# Fitting a minibinder to methylmalonyl-CoA epimerase

The surface this binder covers on methylmalonyl-CoA epimerase combines strands, loops and short helices. Hydrophobic side chains lie among arginines, lysines and aspartates, with backbone groups available for hydrogen bonds. Every structure here is computed, and every verdict on binding comes from a prediction about the interface, not a measurement.

The target sequence: MILKIAHIGVAVKNVEEVEKLYSEVLGLPITGREVSRDNKVSFIPLGDTAIELLESVQPDGAIARHIEKRGEGIHHIALEVDNIESALEELKAKGVTLIDQKPRRGAHDSKIAFLHPKGTHGVLLELCESKKH

The starting design, an 80-residue minibinder: SRMTMRSLLRELIKQADPNISDADAEKLTNKVVEAYGGDEDEFNKLTPEELRDQLEGFGTTHQFEPKEFDVLDKIVESLQ

Predicted structure:
Amino acid sequence: MILKIAHIGVAVKNVEEVEKLYSEVLGLPITGREVSRDNKVSFIPLGDTAIELLESVQPDGAIARHIEKRGEGIHHIALEVDNIESALEELKAKGVTLIDQKPRRGAHDSKIAFLHPKGTHGVLLELCESKKH
Amino acid sequence: SRMTMRSLLRELIKQADPNISDADAEKLTNKVVEAYGGDEDEFNKLTPEELRDQLEGFGTTHQFEPKEFDVLDKIVESLQ
């Protein structure tokens, strides 16, 4: 069951520069940063959801490849689900093309899986199940 | 005489990079199967068109080495 928009992932060339727009111009808080092997991530909460700024650590990483093809901008919309395995099974049965057939680890120890944009009118949708406390 | 999708992918990798070592070709094949979900039996059910779609999807959602992306991009082109 889809519960809410978990976050909107935004592909950027430079996280620190774009943070200035969100904090200094838009007046939004930057409440977390994470640097993994793959991405620098900045977390900007807004209501019950968040904007995640994503910069590729590698010059040829997935976010960098997105920017090369489409420019900076929205990379994906993440939808919070209560049970990602059940959600994937239901979507597959309904004929939705998946990128991830099984969940994998996402930020904050979440479970994630992407749907293929070929079947969603060009929108990269992510299913996200947050870690429970 | 019967080729699985896994065997086809390995052959496409060697065609895209004729100088790739057997070890590196096997490693990239395994990375693609793992990115799919790690179930080789399910991976082997893919058609070539479905493999192309999967590799395109991995290109902006998964992490591969630059040389590996070069190979996968060539495979995607060859399947169009």

The binder's helix 4 supplies most of the contacts, including D53 with target K118 and T61 with target F114 and L124. Binder H62, in the next loop, hydrogen-bonds to target D100 and R104, and helix 5 lies alongside target D60 and R65. The starting design is the first running best.

## A35→I and G57→M

What happens when small residues in helices 2 and 4 become larger and hydrophobic? The modelled interface deteriorates. Binder G57 only grazes target I99 and H116, whereas methionine presses against these and against P117 and L124. Position 35 remains marginal, and binder Y36 loses its backbone hydrogen bond to target Q101. The extra packing may come at a cost in fit.

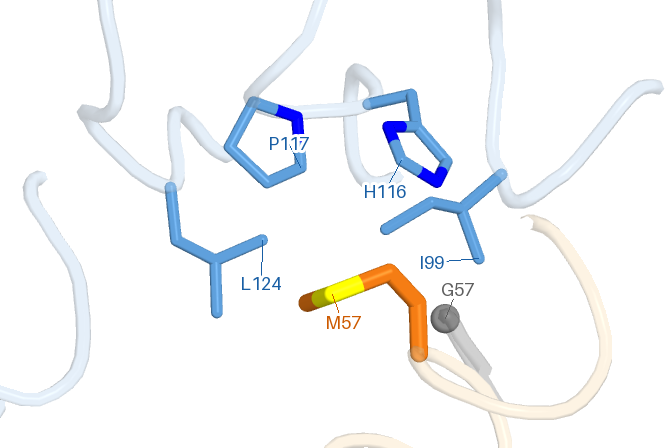
G57→M beside target I99, H116, P117 and L124, with the old side chain gray, the new one orange and the target blue. Only one of the repeated predictions is pictured each time, with dashes for its possible hydrogen bonds; the discussion ignores those that don't recur across predictions.

## E49→R and F69→Y

How does a charge reversal in helix 4 combine with an added hydroxyl in helix 5? The pair is predicted to be neutral, and the running best stays. Binder position 49 gives up its salt bridge to target K118. The tyrosine stays against target R65, reaches G61 and hydrogen-bonds to the backbone of A62. Loss and gain may cancel, or both may matter little.

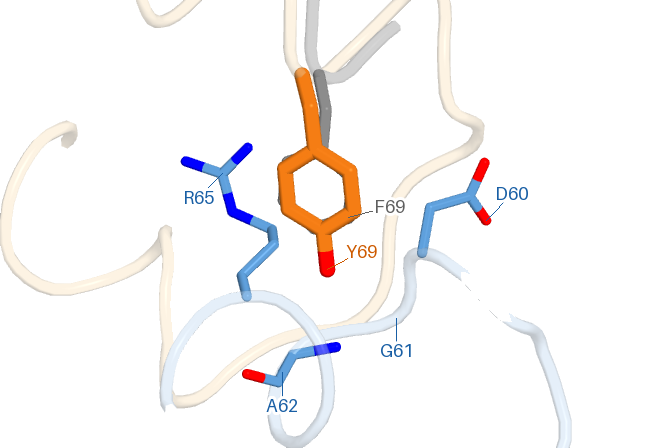
F69→Y near target D60, G61, A62 and R65.

## Q54→T and D73→W

Can helix 4 take a threonine and helix 5 a tryptophan? This variant ranks far worse, and its position on the target is uncertain. In the running best, binder Q54 hydrogen-bonds to the backbone of target L98, and D73 pairs with target R65. Threonine may be too short for the first job, and tryptophan lacks the charge for the second.

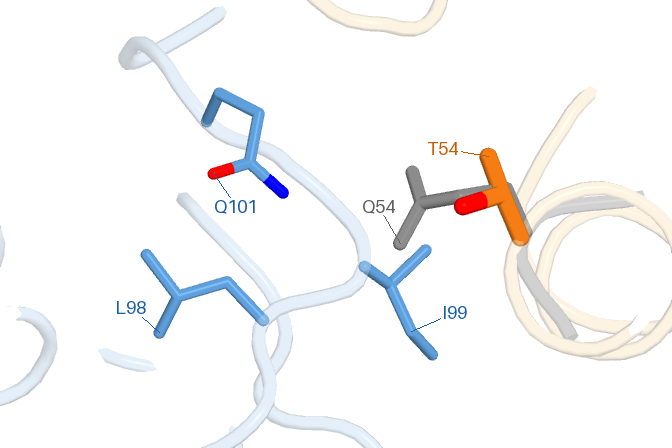
Q54→T with target L98, I99 and Q101.

## E49→N and D73→Y

What if both of these acids lose their charge? The substitutions are predicted to destabilize the complex. The salt bridges to target K118 and R65 disappear, and binder G59 loses its backbone hydrogen bond to R65, which the tyrosine merely brushes. Since an earlier variant tolerates losing E49, position 73 is the likelier cause.

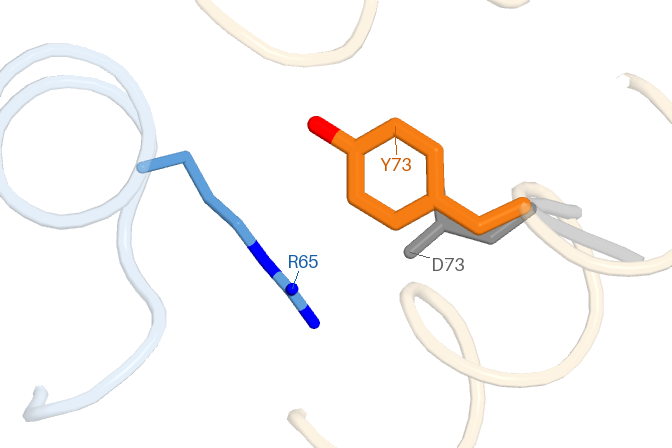
D73→Y next to target R65.

## S7→D, G59→I and T61→V

Do branched hydrophobic residues suit helix 4, alongside a new acid in helix 1? Together they are predicted to be deleterious. Position 7 has no lasting target contact. Valine keeps the threonine's contacts and adds target I99, but isoleucine trades the glycine's backbone hydrogen bond to target R65 for side-chain contact. Binder T60 also loses its bond to target H75, suggesting that this stretch sits less well.

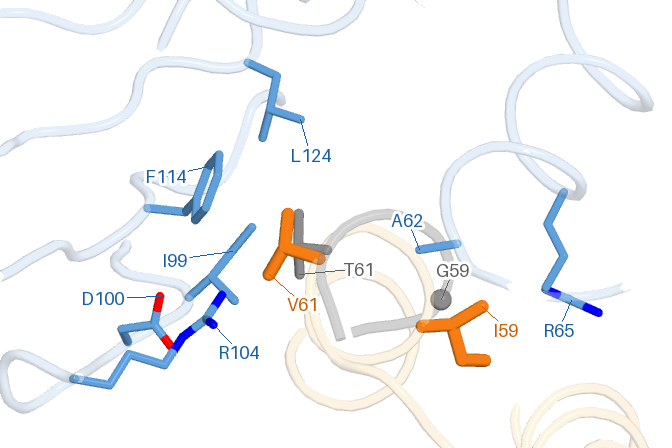
T61→V and G59→I among target R65, I99, R104, F114 and L124.

## E42→D and D73→S

Does shortening side chains in helices 3 and 5 matter? The variant ranks worse. Binder E42 has only a glancing contact with target K92 to lose, while serine at 73 abandons the salt bridge to target R65. A new backbone hydrogen bond from binder H62 to R65 apparently does not replace that charge pairing.

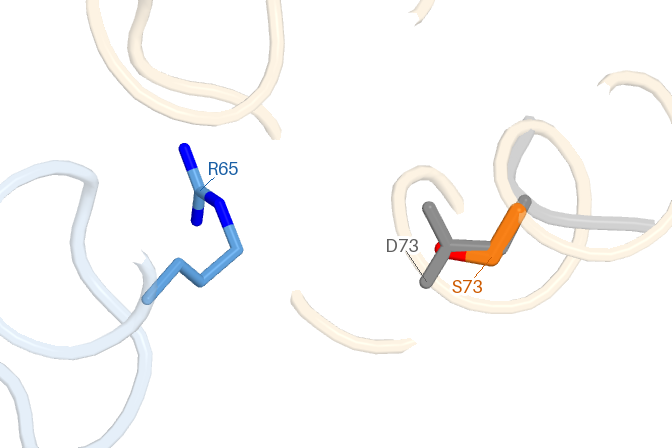
D73→S beside target R65.

## G57→N, F58→I and Q63→L

How does the binder respond when helix 4 and the following loop change together? The modelled interface deteriorates sharply, with no reliable placement of the binder. The substitutions remove the ring of binder F58 from target I99, add bulk next to it, and replace the polar Q63 near target D38. Their effects cannot be separated.

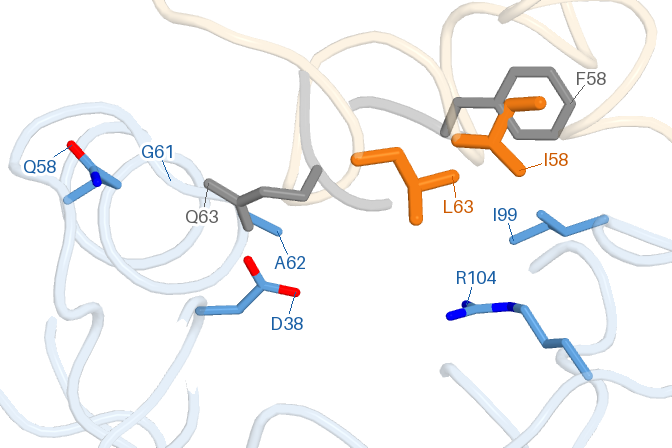
Q63→L and F58→I laid onto the earlier design's pose, near target D38, A62, I99 and R104.

## Y36→Q, D53→R and Q63→D

What comes of rearranging charges while removing a ring from helix 2? The combination is predicted to be strongly deleterious. Binder R53 now faces target K118 where an aspartate paired with it, and binder D63 sits by target D38, although it hydrogen-bonds to the backbone of A62. Like-charge repulsion is a plausible cause, compounded by position 36 losing its hold on target Q101.

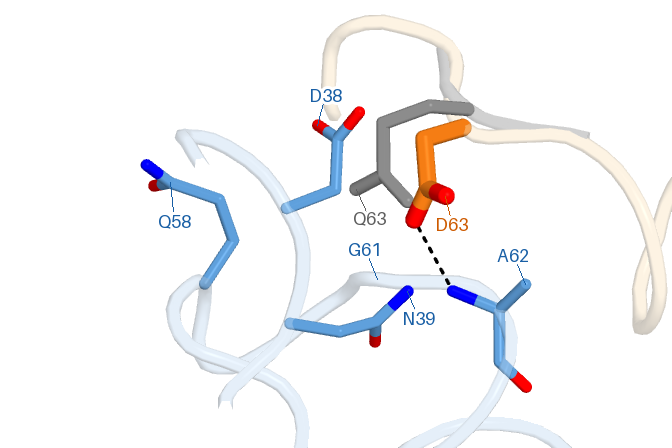
Q63→D near target D38, N39, G61 and A62.

## Y36→S and H62→Q

Can polar side chains stand in for these rings? This variant ranks worse. Serine lets go of target Q101, and glutamine keeps the histidine's hydrogen bond to target R104 but not to D100. Binder D53 and Q54 also lose hydrogen bonds, and new contacts with target T97, Q101 and K102 seem not to compensate.

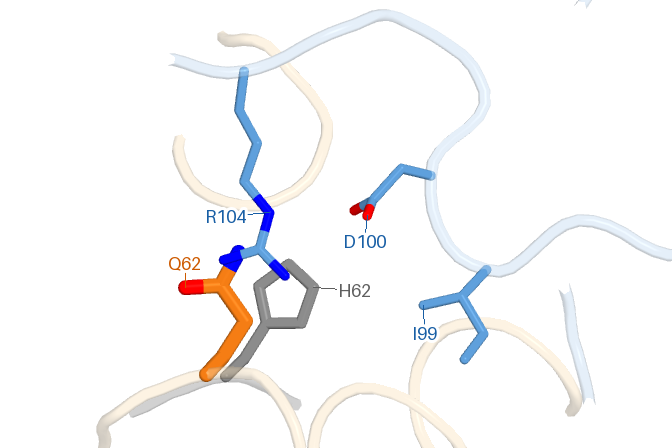
H62→Q with target I99, D100 and R104.

## D53→N, Q54→D and D73→L

What if one acid moves along helix 4 and another leaves helix 5? The variant is predicted to destabilize the complex severely, and no dependable binding arrangement emerges. The binder acids that paired with target K118 and R65 are gone. Aspartate at 54 also cannot donate a hydrogen bond to the backbone carbonyl of target L98 as glutamine can.

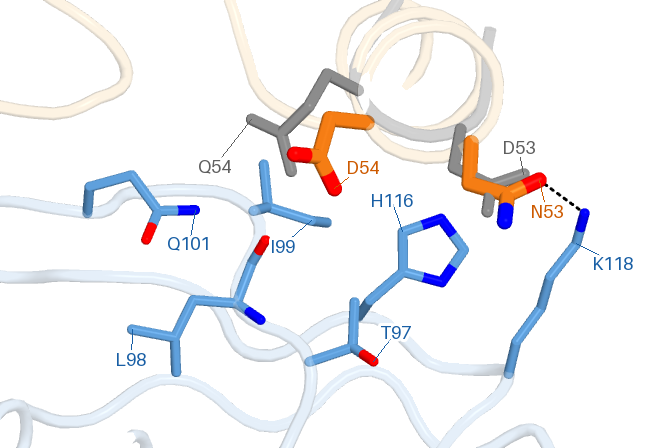
D53→N and Q54→D near target L98, I99, H116 and K118.

## D39→Y, T60→D and H62→Q

How does an acid at the end of helix 4 fare alongside these loop substitutions? The modelled interface deteriorates. Binder D60 forms salt bridges to target K69 and R70, and binder Y39 rests against target Q101 and K102. However, the threonine's packing with target R65 and H66 goes, and glutamine at 62 holds target D100 but not R104. In neither variant does glutamine link both, which may be the histidine's value.

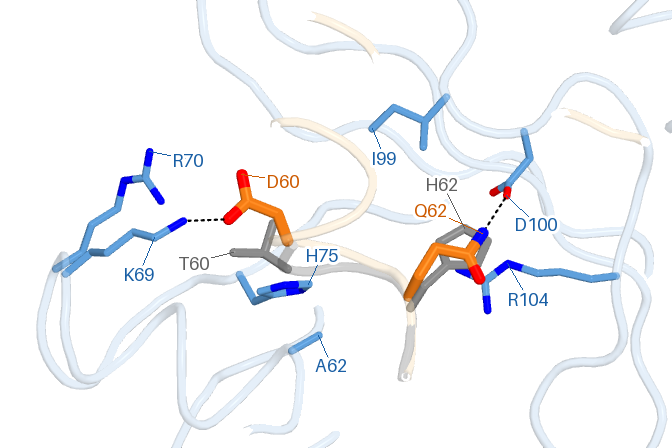
T60→D and H62→Q among target K69, R70, H75, D100 and R104.

## P66→I and D73→E

Does helix 5 accept a longer acid and the loss of its proline? The pair is predicted to be deleterious. Glutamate keeps the salt bridge to target R65 and adds K69, while isoleucine stays against target D60 and gains a backbone hydrogen bond to it. These contacts do not explain the result; proline's rigidity or aspartate's length may matter.

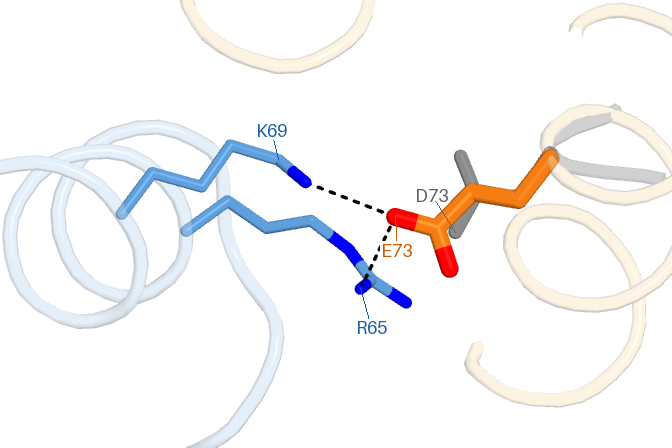
D73→E with target R65 and K69.

## R2→N, L8→Q and T60→M

What does a methionine in helix 4 do, together with amides near the N-terminus? The modelled interface improves, and this variant becomes the running best, carrying all three substitutions forward. Position 60 keeps its backbone hydrogen bond to target H75, while its side chain leaves target R65 and H66 for P117. A flexible hydrophobic chain plausibly suits that proline ring. Positions 2 and 8 have no lasting target contact, though indirect effects remain possible.

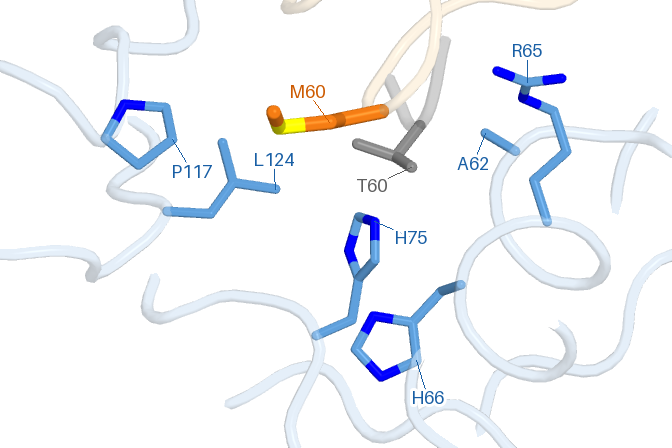
T60→M among target R65, H66, H75, P117 and L124.

## T61→Y and E65→R

Is there a place for a ring at 61 and a positive charge in the next loop? The variant ranks far worse. Tyrosine contacts target H75, I112 and F114, but loses the threonine's contact with L124 and its backbone hydrogen bond to R104, perhaps through crowding. Reversing binder E65 also removes its salt bridge to target R37.

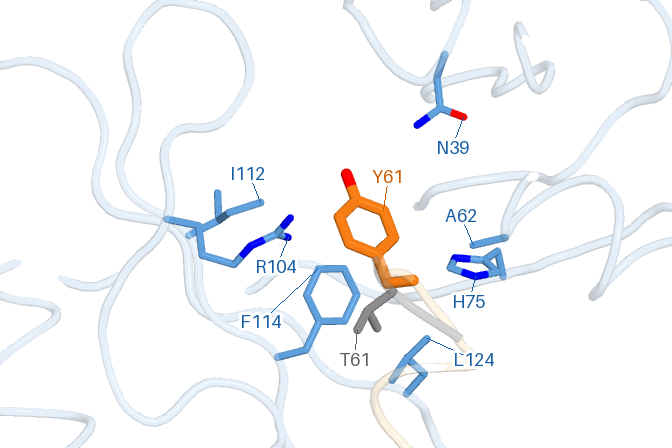
T61→Y near target H75, R104, I112, F114 and L124.

## Y36→E, F58→R and Q63→L

Can charges replace these aromatics while the loop takes a leucine? The substitutions are predicted to destabilize the complex greatly, leaving the binder's placement unresolved. In the running best, binder Y36 leans on target Q101 and F58 on target I99. Arginine seems a poor partner for isoleucine, but leucine near target D38 could also contribute.

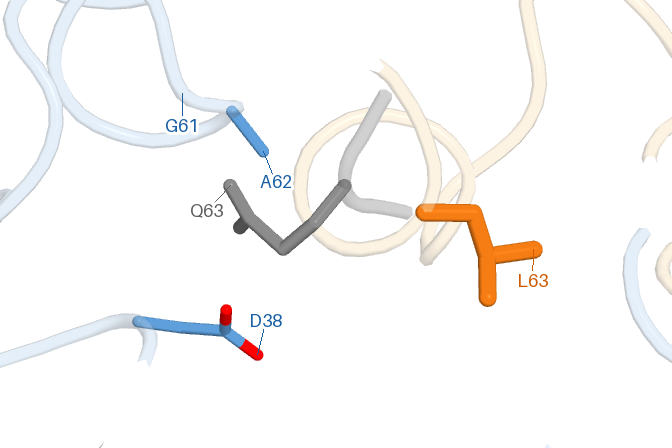
Q63→L laid onto the earlier design's pose, beside target D38, G61 and A62.

## Y36→N, G59→W and M60→I

What follows when helix 4 gains a ring and helix 2 loses one? The modelled interface deteriorates markedly, and the binder shifts. Tryptophan lies against target R65 and K69, isoleucine against target P117 and L124, and asparagine only skims target Q101. The backbone hydrogen bonds from binder positions 59, 60 and 61 all vanish. As with isoleucine earlier, bulk at 59 may unseat this stretch.

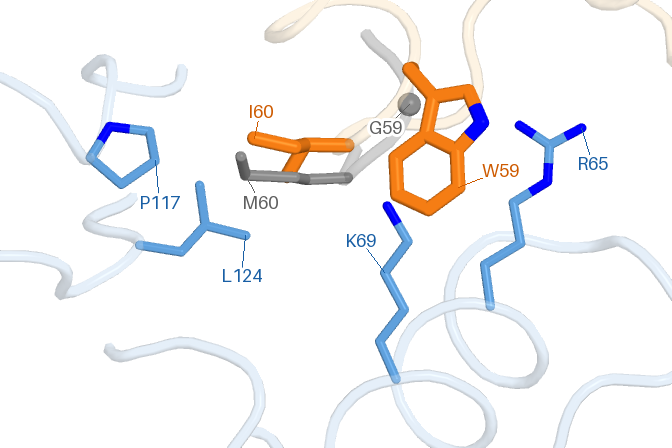
M60→I and G59→W with target R65, K69, P117 and L124.

## E65→D and D73→W

How does a shorter loop acid combine with tryptophan in helix 5? This variant ranks worse. Binder D65 no longer pairs with target R37, presumably for lack of reach. Tryptophan gives up the salt bridge to target R65 for a faint contact with K69, echoing the other uncharged replacements at 73.

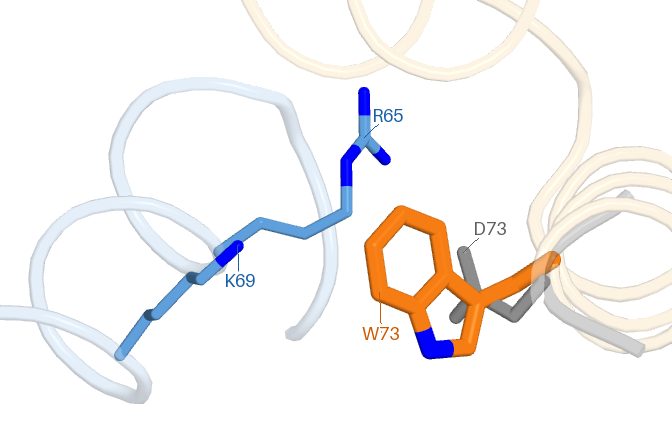
D73→W near target R65 and K69.

## D53→N and E56→D

Do conservative substitutions in helix 4 make a difference? They are predicted to be deleterious. Asparagine preserves the backbone hydrogen bond to target H116 but loses both the salt bridge and the packing with K118. Binder D56 gains a hydrogen bond to H116, which seems an inadequate substitute for the charge at 53.

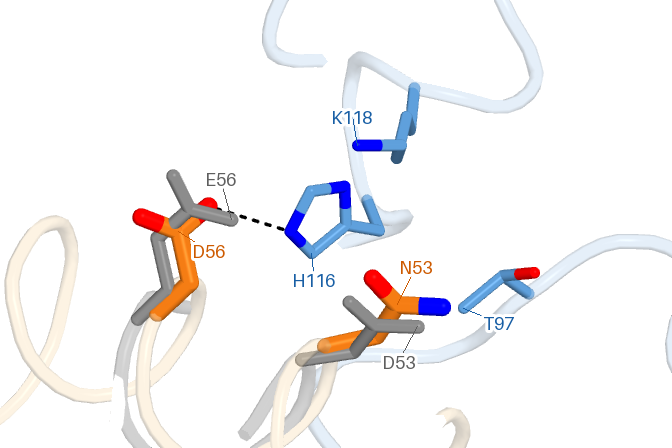
D53→N and E56→D beside target T97, H116 and K118.

## Q63→N and F69→Q

What about a shorter amide in the loop and a polar replacement for the ring in helix 5? The pair is predicted to stabilize the complex and becomes the running best. Asparagine stays against target D38 and hydrogen-bonds to the backbone of A62, as aspartate did, but without a like charge. Glutamine maintains contact with target R65, and binder Q54 switches its hydrogen bond from the backbone of target L98 to that of I99. Either substitution could account for the gain.

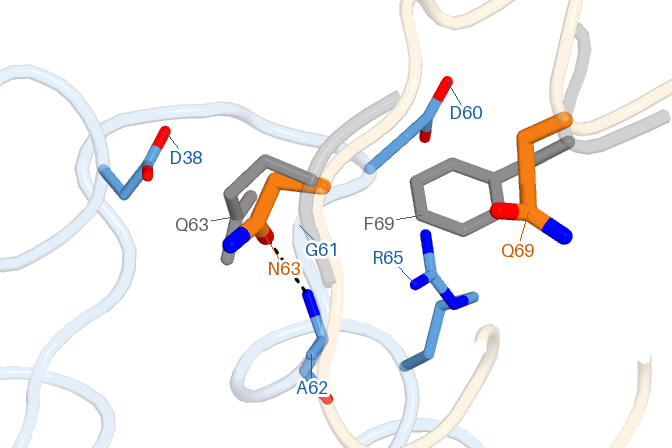
Q63→N and F69→Q among target D38, D60, G61, A62 and R65.

## What the target wants from a binder

The best design overall carries R2→N, L8→Q, T60→M, Q63→N and F69→Q. It ranks better than the start, and its interface is predicted with confidence.

Its sequence: SNMTMRSQLRELIKQADPNISDADAEKLTNKVVEAYGGDEDEFNKLTPEELRDQLEGFGMTHNFEPKEQDVLDKIVESLQ

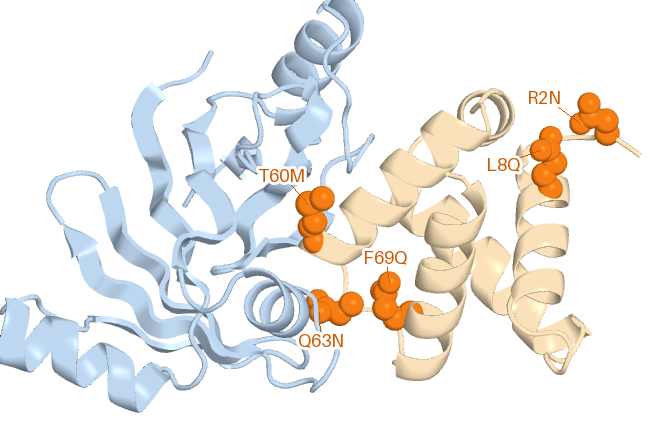
The final complex, with the target pale blue, the binder pale orange and side chains that differ from the start as orange spheres.

Because the substitutions come in groups, preferences at single positions are inferences. The predictions favor a binder whose positions 59 to 61 keep their backbone hydrogen bonds to target R65, H75 and R104. That points to glycine at 59, methionine at 60 against target P117, and a compact threonine at 61 against target F114 and L124.

Around this core, they favor binder H62 linking target D100 and R104, binder D53 opposite target K118, and a neutral amide at 63 beside target D38. Binder Y36, Q54 and F58 appear worth keeping against the target loop from L98 to Q101, as does binder P66 by target D60. Position 69 need not be aromatic. Every variant replacing binder D73 or E65 ranks worse, although their salt bridges are not among the final model's main contacts.

The predictions disfavor bulky residues at 57, 59 and 61, like charges facing target K118 or D38, and added contacts that come at the expense of the core's backbone hydrogen bonds.